The target was DNA mismatch repair protein MutS from Bacteroidota, possibly a single domain of it.

Target sequence: MAKLKLDLHEIFNKSKELERSLNEIFQEAIDCKIDTIEIIHGKGTGQLKKRVLRFLQQPDIKNKYHRIDKDSKNFGRLFVYFKF

Starting nanobody, numbered sequentially along the chain: QVQLQESGGGLVQSGGSLRLSCAASRNNFKVLSMGWYRQAPGNQRELVASIFEDDITIYVDSVKGRFTISRDIAENTVYLQMNSLNPEDTAVYYCKGLYGNGGDAEIYWGKGTQVTVSS

This is the structural model for those sequences.
């Protein structure tokens, strides 16, 4: 079962790169009908996590996935689940 | 930066076979997926096949059983074996790589190789 993992923990002050990376991984998942994306945003100050969550709440993004899981046991990552 | 170079395209008769190769330049990035897309005149570029970490593969329905994607990690090369070709497979075939480096992810495309299947 294919899963995409996007590791963003080292992305700094690069909001265009962040948004591009998220869009590219989403498009890959949709094109290939991959049902799970793991996004590693790191723990830090929480700013990267907040920006990832803001991306996921955009209406045109939110309608593409089924649900998200904010891993309560590992706060440095979250999962996006699709239903194809 | 990653550069992708396709080879192996050409003219083949219906029922024939071709093997495409896509060589990636040396890089320190992690390969998240590699794939083949194609674009016929007047159409949008469409997925053909992809290969992921752990060598999991996917195919569009129209090529299942006829095409096989594979890779040689040591040579930084992905392949597409195309058997039982028909004229509807005529297109420019593009290699796509999705790479990650811990800071972001980035897509790279090859320049494309023409595949023409005559009846």
């Amino acid at each position: 079962m294919a899963k995409l993992k996007l590791d963003l923990h080292e992305i700094f002050n690069k909001s265009k790169e962040l948004e591009r990376s998220l869009n590219e991984i989403f498009q890959e998942a949709i094109d290939c009908k991959i049902d799970t994306i793991e996004i590693i945003h790191g723990k830090g100050t929480g700013q990267l996590k907040k920006r990832v969550l803001r991306f996921l709440q955009q209406p045109d993004i939110k309608n593409k996935y089924h649900r998200i899981d904010k891993d309560s046991k590992n706060f440095g990552r979250l999962f996006v689940y699709f239903k194809f | 930066q990653v550069q992708l170079q396709e080879s192996g395209g050409g003219l083949v008769q219906s029922g024939g076979s071709l093997r495409l190769s896509c060589a990636a330049s040396r890089n320190n990035f992690k390969v998240l997926s590699m794939g083949w897309y194609r674009q016929a005149p007047g159409n949008q570029r469409e997925l053909v096949a992809s290969i992921f970490e752990d060598d999991i593969t996917i195919y569009v329905d129209s090529v299942k059983g006829r095409f096989t994607i594979s890779r040689d990690i040591a040579e930084n090369t992905v392949y597409l074996q195309m058997n039982s070709l028909n004229p509807e497979d005529t297109a420019v075939y593009y290699c796509k790589g999705l790479y990650g480096n811990g800071g972001d992810a980035e897509i790279y495309w090859g320049k494309g190789t023409q595949v023409t299947v005559s009846s």

All structures and binding effects described here were inferred by computation, and none was measured.

The first mutant, I56→M with I58→K in CDR2, was expected to be a weaker binder than the starting design, which served as the reference. I56 had rested against target M1 and A2, and I58 against target C32. The mutant could not be placed reliably on the target, so any cost of disturbing these nonpolar contacts could only be inferred.

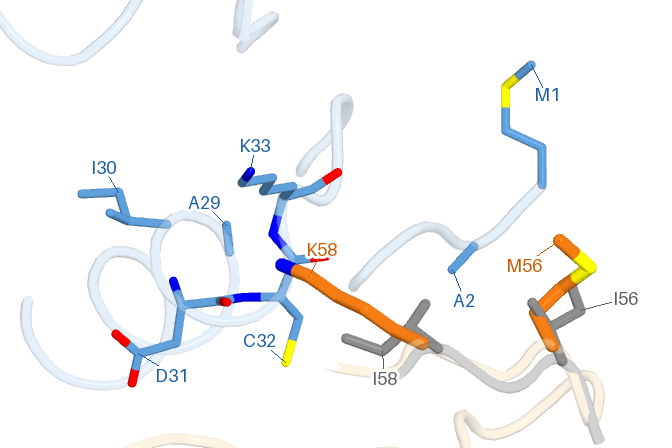
I56→M and I58→K laid onto the reference pose near target M1, A2, C32 and K33, with old side chains gray, new ones orange and target residues blue. Throughout, dashed lines are the polar contacts of just the one model drawn; a bond that most other predictions lack is treated as absent in the text.

For E53→S in CDR2 with G102→R in CDR3, the predicted effect was negative. E53 had no consistent contact, whereas G102 had formed backbone-to-backbone hydrogen bonds with target H9 and E10. Arginine is less flexible in its backbone than glycine and may have disturbed that pairing, although no dependable pose emerged.

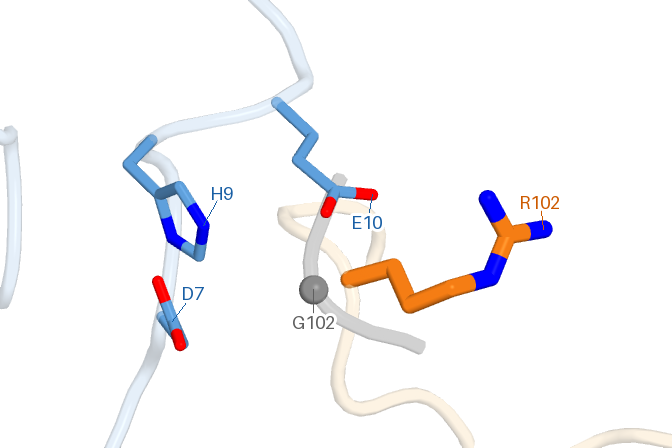
G102→R beside target D7, H9 and E10.

The mutant carrying S33→V in CDR1 and G103→Y in CDR3 was much less likely to bind, by the model. Valine lacks the hydroxyl with which S33 had hydrogen-bonded to target E28, and tyrosine added a large ring where G103 had only grazed target D7, L8, E10 and I11. With the binding mode uncertain, either could have been responsible.

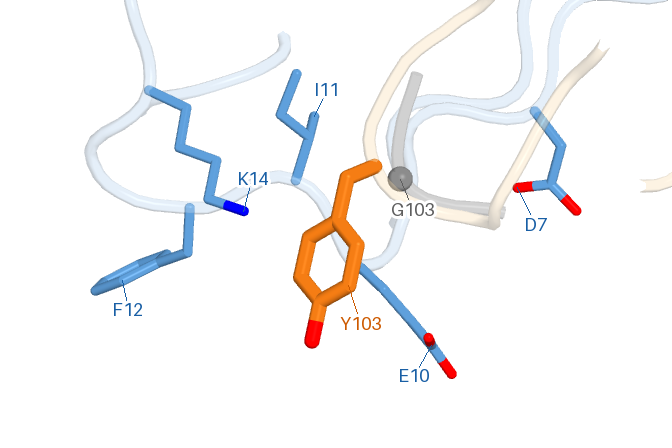
G103→Y with target D7, E10, I11, F12 and K14.

At the same positions, S33→T with G103→N was predicted to be very harmful. Threonine kept a hydroxyl that might have reached target E28, and asparagine is much smaller than tyrosine, yet the complex was again unresolved. One or both positions may have had little room for extra atoms.

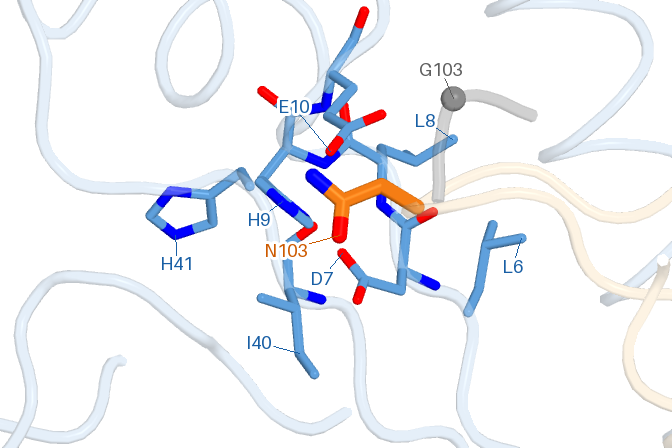
G103→N laid onto the reference pose near target D7, L8, H9 and E10.

Combining F52→W in CDR2 with G102→A had a strongly negative predicted effect. F52 had sat against a nonpolar patch formed by target A2, L4, C32 and I34. Tryptophan may have been too large there, or alanine may have strained the backbone pairing with target H9 and E10; no reliable pose was available to decide.

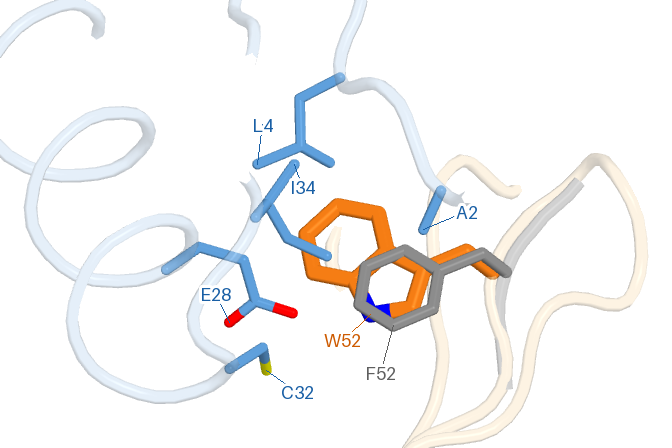
F52→W laid onto the reference pose among target A2, L4, E28, C32 and I34.

G102→L with G103→D was expected to give a much weaker binder. The mutant had no convincing placement. It removed two adjacent glycines, plausibly restricting the CDR3 turn that met target H9 and E10, and introduced a negative charge near the acidic target residues D7 and E10.

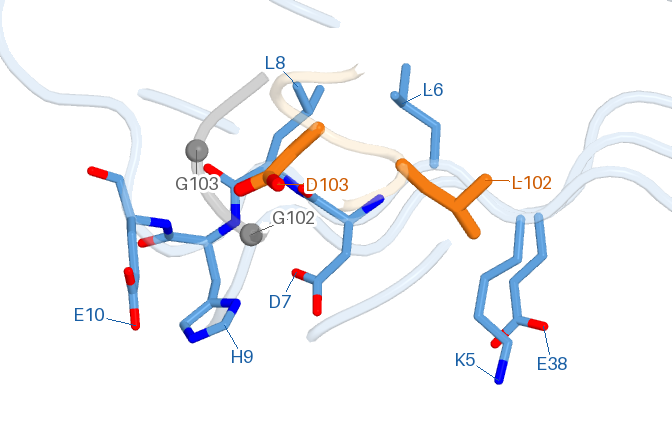
G102→L and G103→D laid onto the reference pose near target D7, L8, H9 and E10.

With F52→Y and I58→K, the nanobody was less likely to bind, by the model. Both original side chains had touched target C32, and both replacements added polarity to that largely nonpolar contact. This remained a tentative explanation, as the pose was uncertain. The starting design was still the reference.

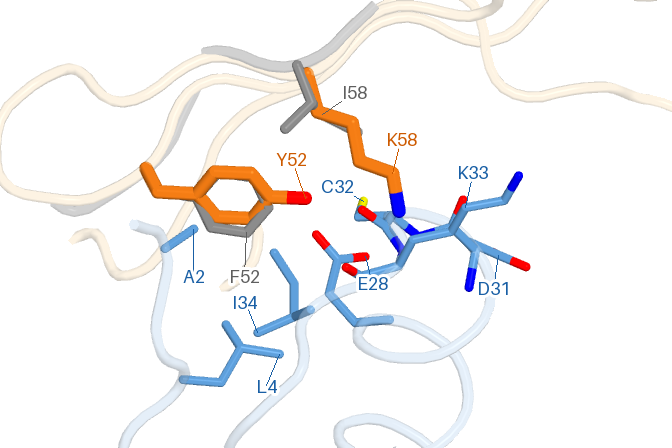
F52→Y and I58→K laid onto the reference pose near target A2, L4, C32, K33 and I34.

The CDR3 replacements G100→L and D104→I were together predicted to be very helpful, and this mutant became the reference. G100 had made no lasting contact, whereas L100 lay against target D7. D104 had formed a salt bridge with target R20 but sat close to the like charge of target E17; I104 gave up the bridge and rested against E17. Relief of repulsion and added packing probably outweighed that loss, though the two contributions could not be separated. Binder G103 also gained a backbone hydrogen bond to target S21, while framework Y37 lost its bond to target D31.

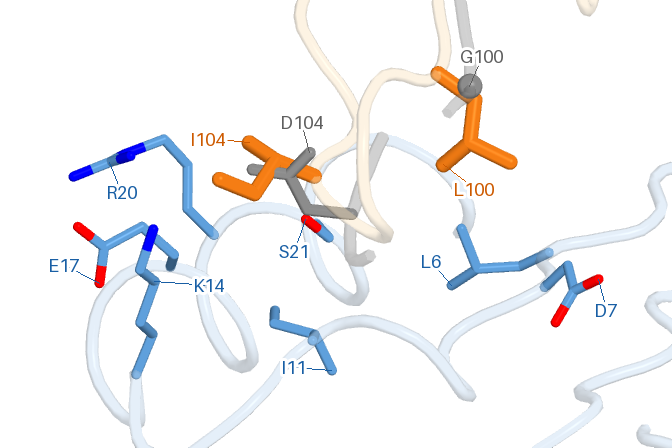
G100→L and D104→I with target L6, D7, I11, E17, R20 and S21.

A mutant with V31→A in CDR1, F52→Y and L100→Y was expected to be a weaker binder than this reference. Binder position 31 made no regular contact before or after. Y52 kept the nonpolar patch and added a hydrogen bond to target E28, and Y100 met target L6 and D7, bonding to the D7 backbone. Binder I107 gained a backbone bond to target E24, while G103 lost its bond to target S21. These mostly richer contacts did not explain the outcome.

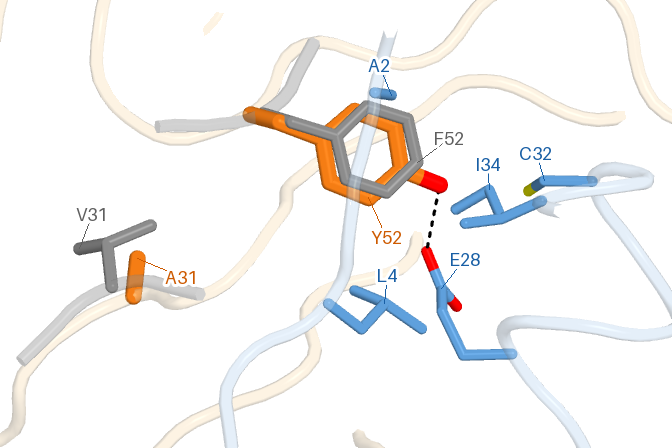
F52→Y and V31→A, shown with target A2, L4, E28, C32 and I34.

The predicted effect of S33→Y, I56→F and G102→D was strongly negative. A bulky ring replaced the serine bonded to target E28, another replaced the isoleucine against target M1 and A2, and aspartate appeared where G102 now only brushed target E10 and I11. Crowding and charge repulsion were both plausible, but the complex could not be modelled with confidence.

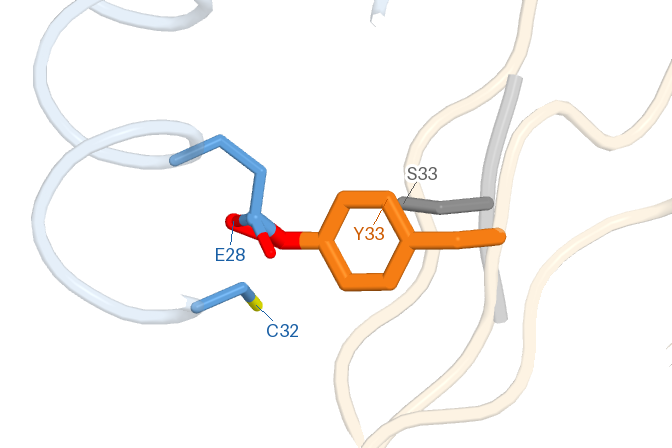
S33→Y beside target E28 and C32.

G103→Y with I104→D made the nanobody far less likely to bind, by the model, and no trustworthy pose was found. The aspartate restored a negative charge where I104 had lain against target E17, and tyrosine replaced the glycine whose backbone bonded to target S21. Since the starting design had held a pose with D104, the tyrosine was suspected of contributing.

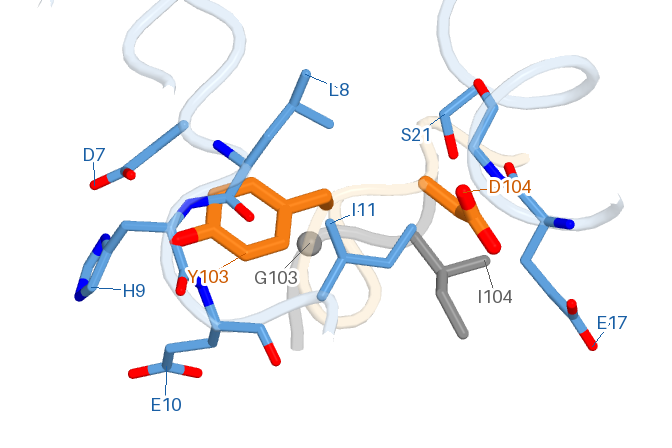
G103→Y and I104→D laid onto the reference pose near target E10, I11, E17 and S21.

I56→D with G102→P was predicted to be very harmful. D56 kept contact with target A2 but lost M1, and P102 lost even the light contact of glycine with target E10 and I11. Aspartate is a poor partner for methionine, and proline, which is rigid and lacks a backbone NH, may have reshaped CDR3.

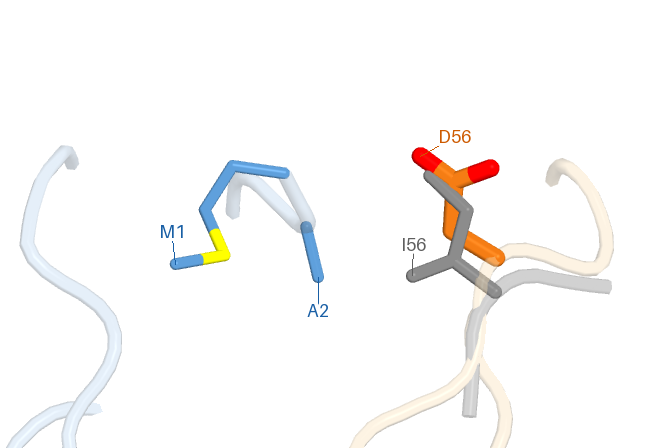
I56→D beside target M1 and A2.

The mutant combining I56→M, I58→K and G102→R was expected to be a stronger binder and became the reference. M56 preserved the packing on target M1 and A2. K58 exchanged contact with target C32 for a hydrogen bond to the backbone of target K33, and R102 lay against target E10, whose charge suits arginine. All three replacements had appeared in unfavorable mutants of the starting design. Their value therefore seemed to depend on context, perhaps on L100 and I104, with which binder position 102 no longer paired with the target backbone.

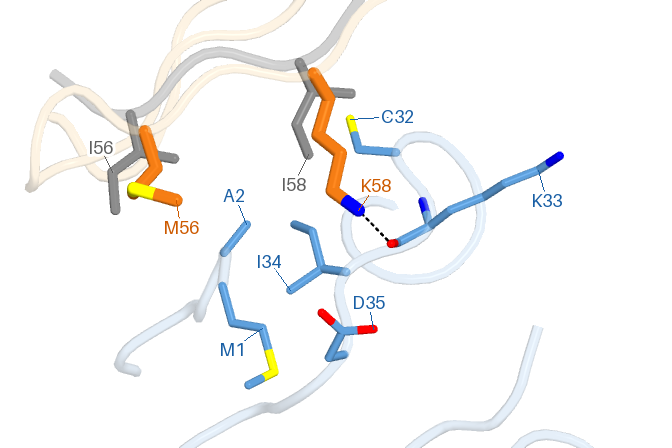
I56→M and I58→K with target M1, A2, C32, K33 and I34.

For F52→L with A105→V in CDR3, the predicted effect was positive, and both were carried forward into a new reference. L52 touched only target A2 and I34, giving up L4 and C32. V105 retained the backbone hydrogen bond and packing of alanine at target S21 and also reached target E24. Fuller packing on this helix may have helped, though valine was not tested alone. Binder K96 lost a salt bridge with target D31, and G103 its bond to target S21.

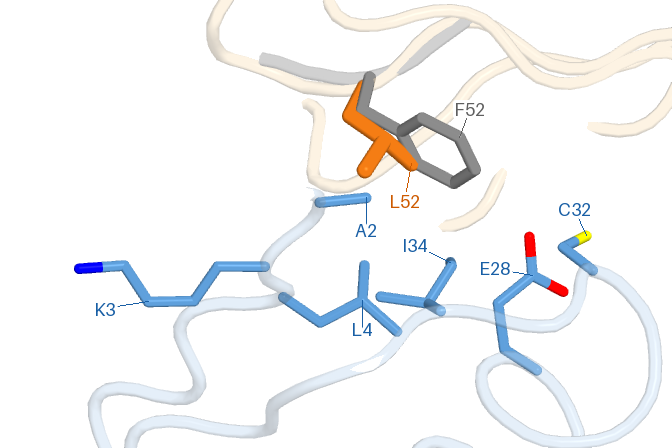
F52→L among target A2, L4, C32 and I34.

L32→R in CDR1, S50→G in CDR2 and G103→N together gave a mutant much less likely to bind, by the model. All three original residues had made only marginal contacts: L32 with target L4, K5 and I25, S50 with target C32, and G103 with the target's D7–I11 stretch and S21. No pose was reliable, but a charge near nonpolar residues or the loss of the glycine at 103 could have been costly.

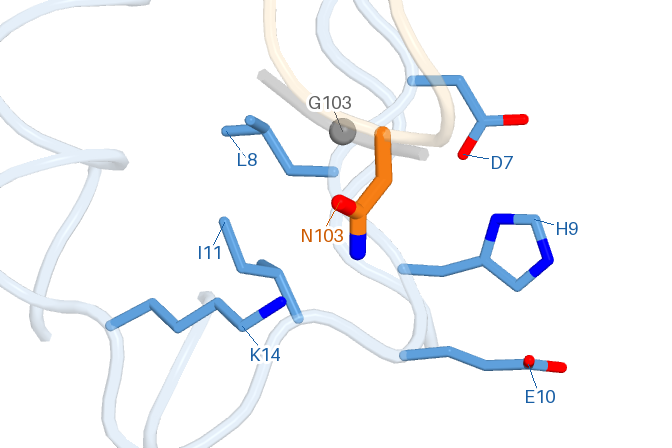
G103→N with target D7, L8, H9, E10 and I11.

L100→I with G103→T was expected to be a far weaker binder. I100 lost the packing on target D7 and only skimmed L6. T103 pressed against target L8, E10 and I11 and made a backbone bond to S21, and binder S50 gained contact with target C32. However, binder R102 left target E10 and I104 left target I11, suggesting that threonine made its contacts at the expense of its neighbors.

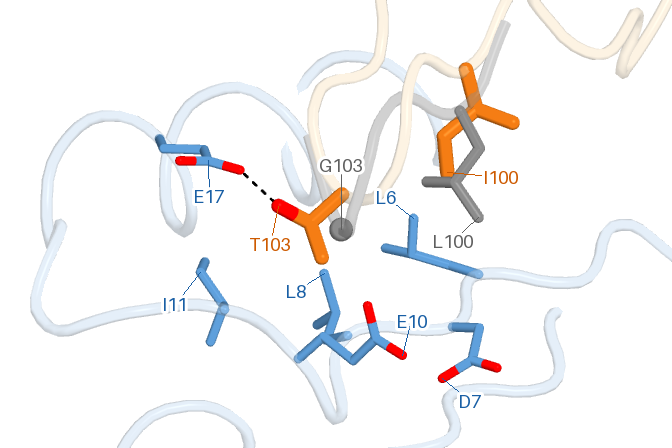
L100→I and G103→T with target L6, D7, L8, E10 and I11.

The pair L32→Y and R102→Y was predicted to be very harmful. Y32 turned a marginal contact into packing on target I25 and a hydrogen bond to the target K5 backbone, and binder Y37 regained its bond to target D31. Y102, however, only grazed target E10 and I11. Binder L52, K58 and L100 also lost their contacts with target A2, K33 and D7, respectively, suggesting a shift across the interface.

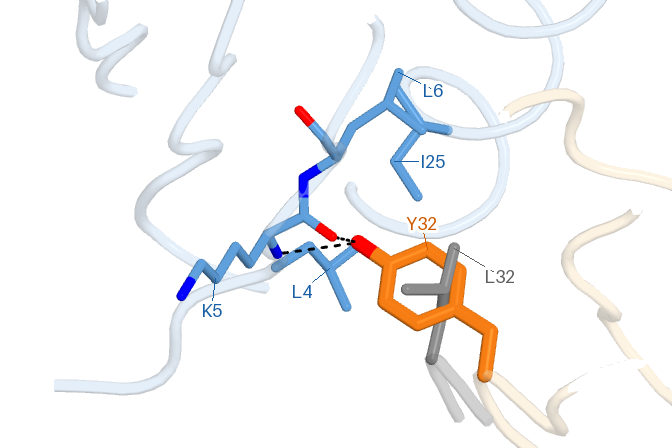
L32→Y beside target L4, K5, L6 and I25.

The best design overall carried F52→L, I56→M, I58→K, G100→L, G102→R, D104→I and A105→V. It had a confidently modelled interface and was expected to be a much stronger binder than the starting nanobody.

Final sequence: QVQLQESGGGLVQSGGSLRLSCAASRNNFKVLSMGWYRQAPGNQRELVASILEDDMTKYVDSVKGRFTISRDIAENTVYLQMNSLNPEDTAVYYCKGLYLNRGIVEIYWGKGTQVTVSS

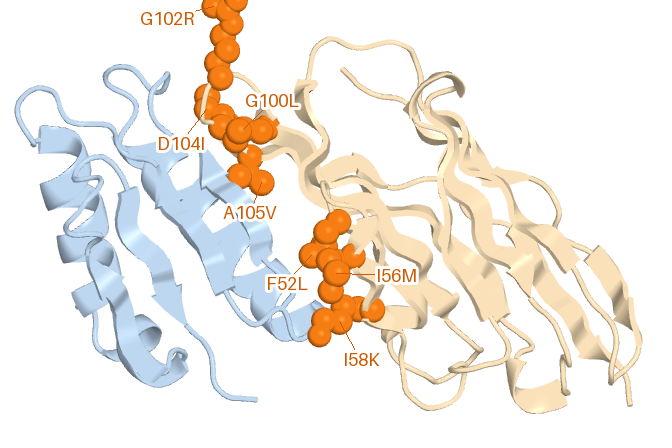
The final complex, with the target pale blue, the binder pale orange and side chains that differ from the start as orange spheres.

The predictions favored a binder whose CDR3 covered the target's acidic surface largely with aliphatic side chains: L98 on target E28, L100 on D7, I104 on I11 and E17, V105 on S21 and E24, and I107 on E24. Positive charges complemented these, with binder K96 bridging to target E28 and R102 lying against target E10, while the small hydroxyl side chain of binder S33 also bonded to E28. Alongside, the favored design placed framework L47 on target C32, L52 on target A2 and I34, and K58 at the target K33 backbone.

The predictions also favored keeping binder S33 and G103, since every mutant that replaced either was expected to be much weaker, although neither was changed alone. Mutants introducing aspartate at binder positions 56 or 102–104, or a new aromatic ring at any position tried, were likewise disfavored, and extra hydrogen bonds did not by themselves improve predicted binding.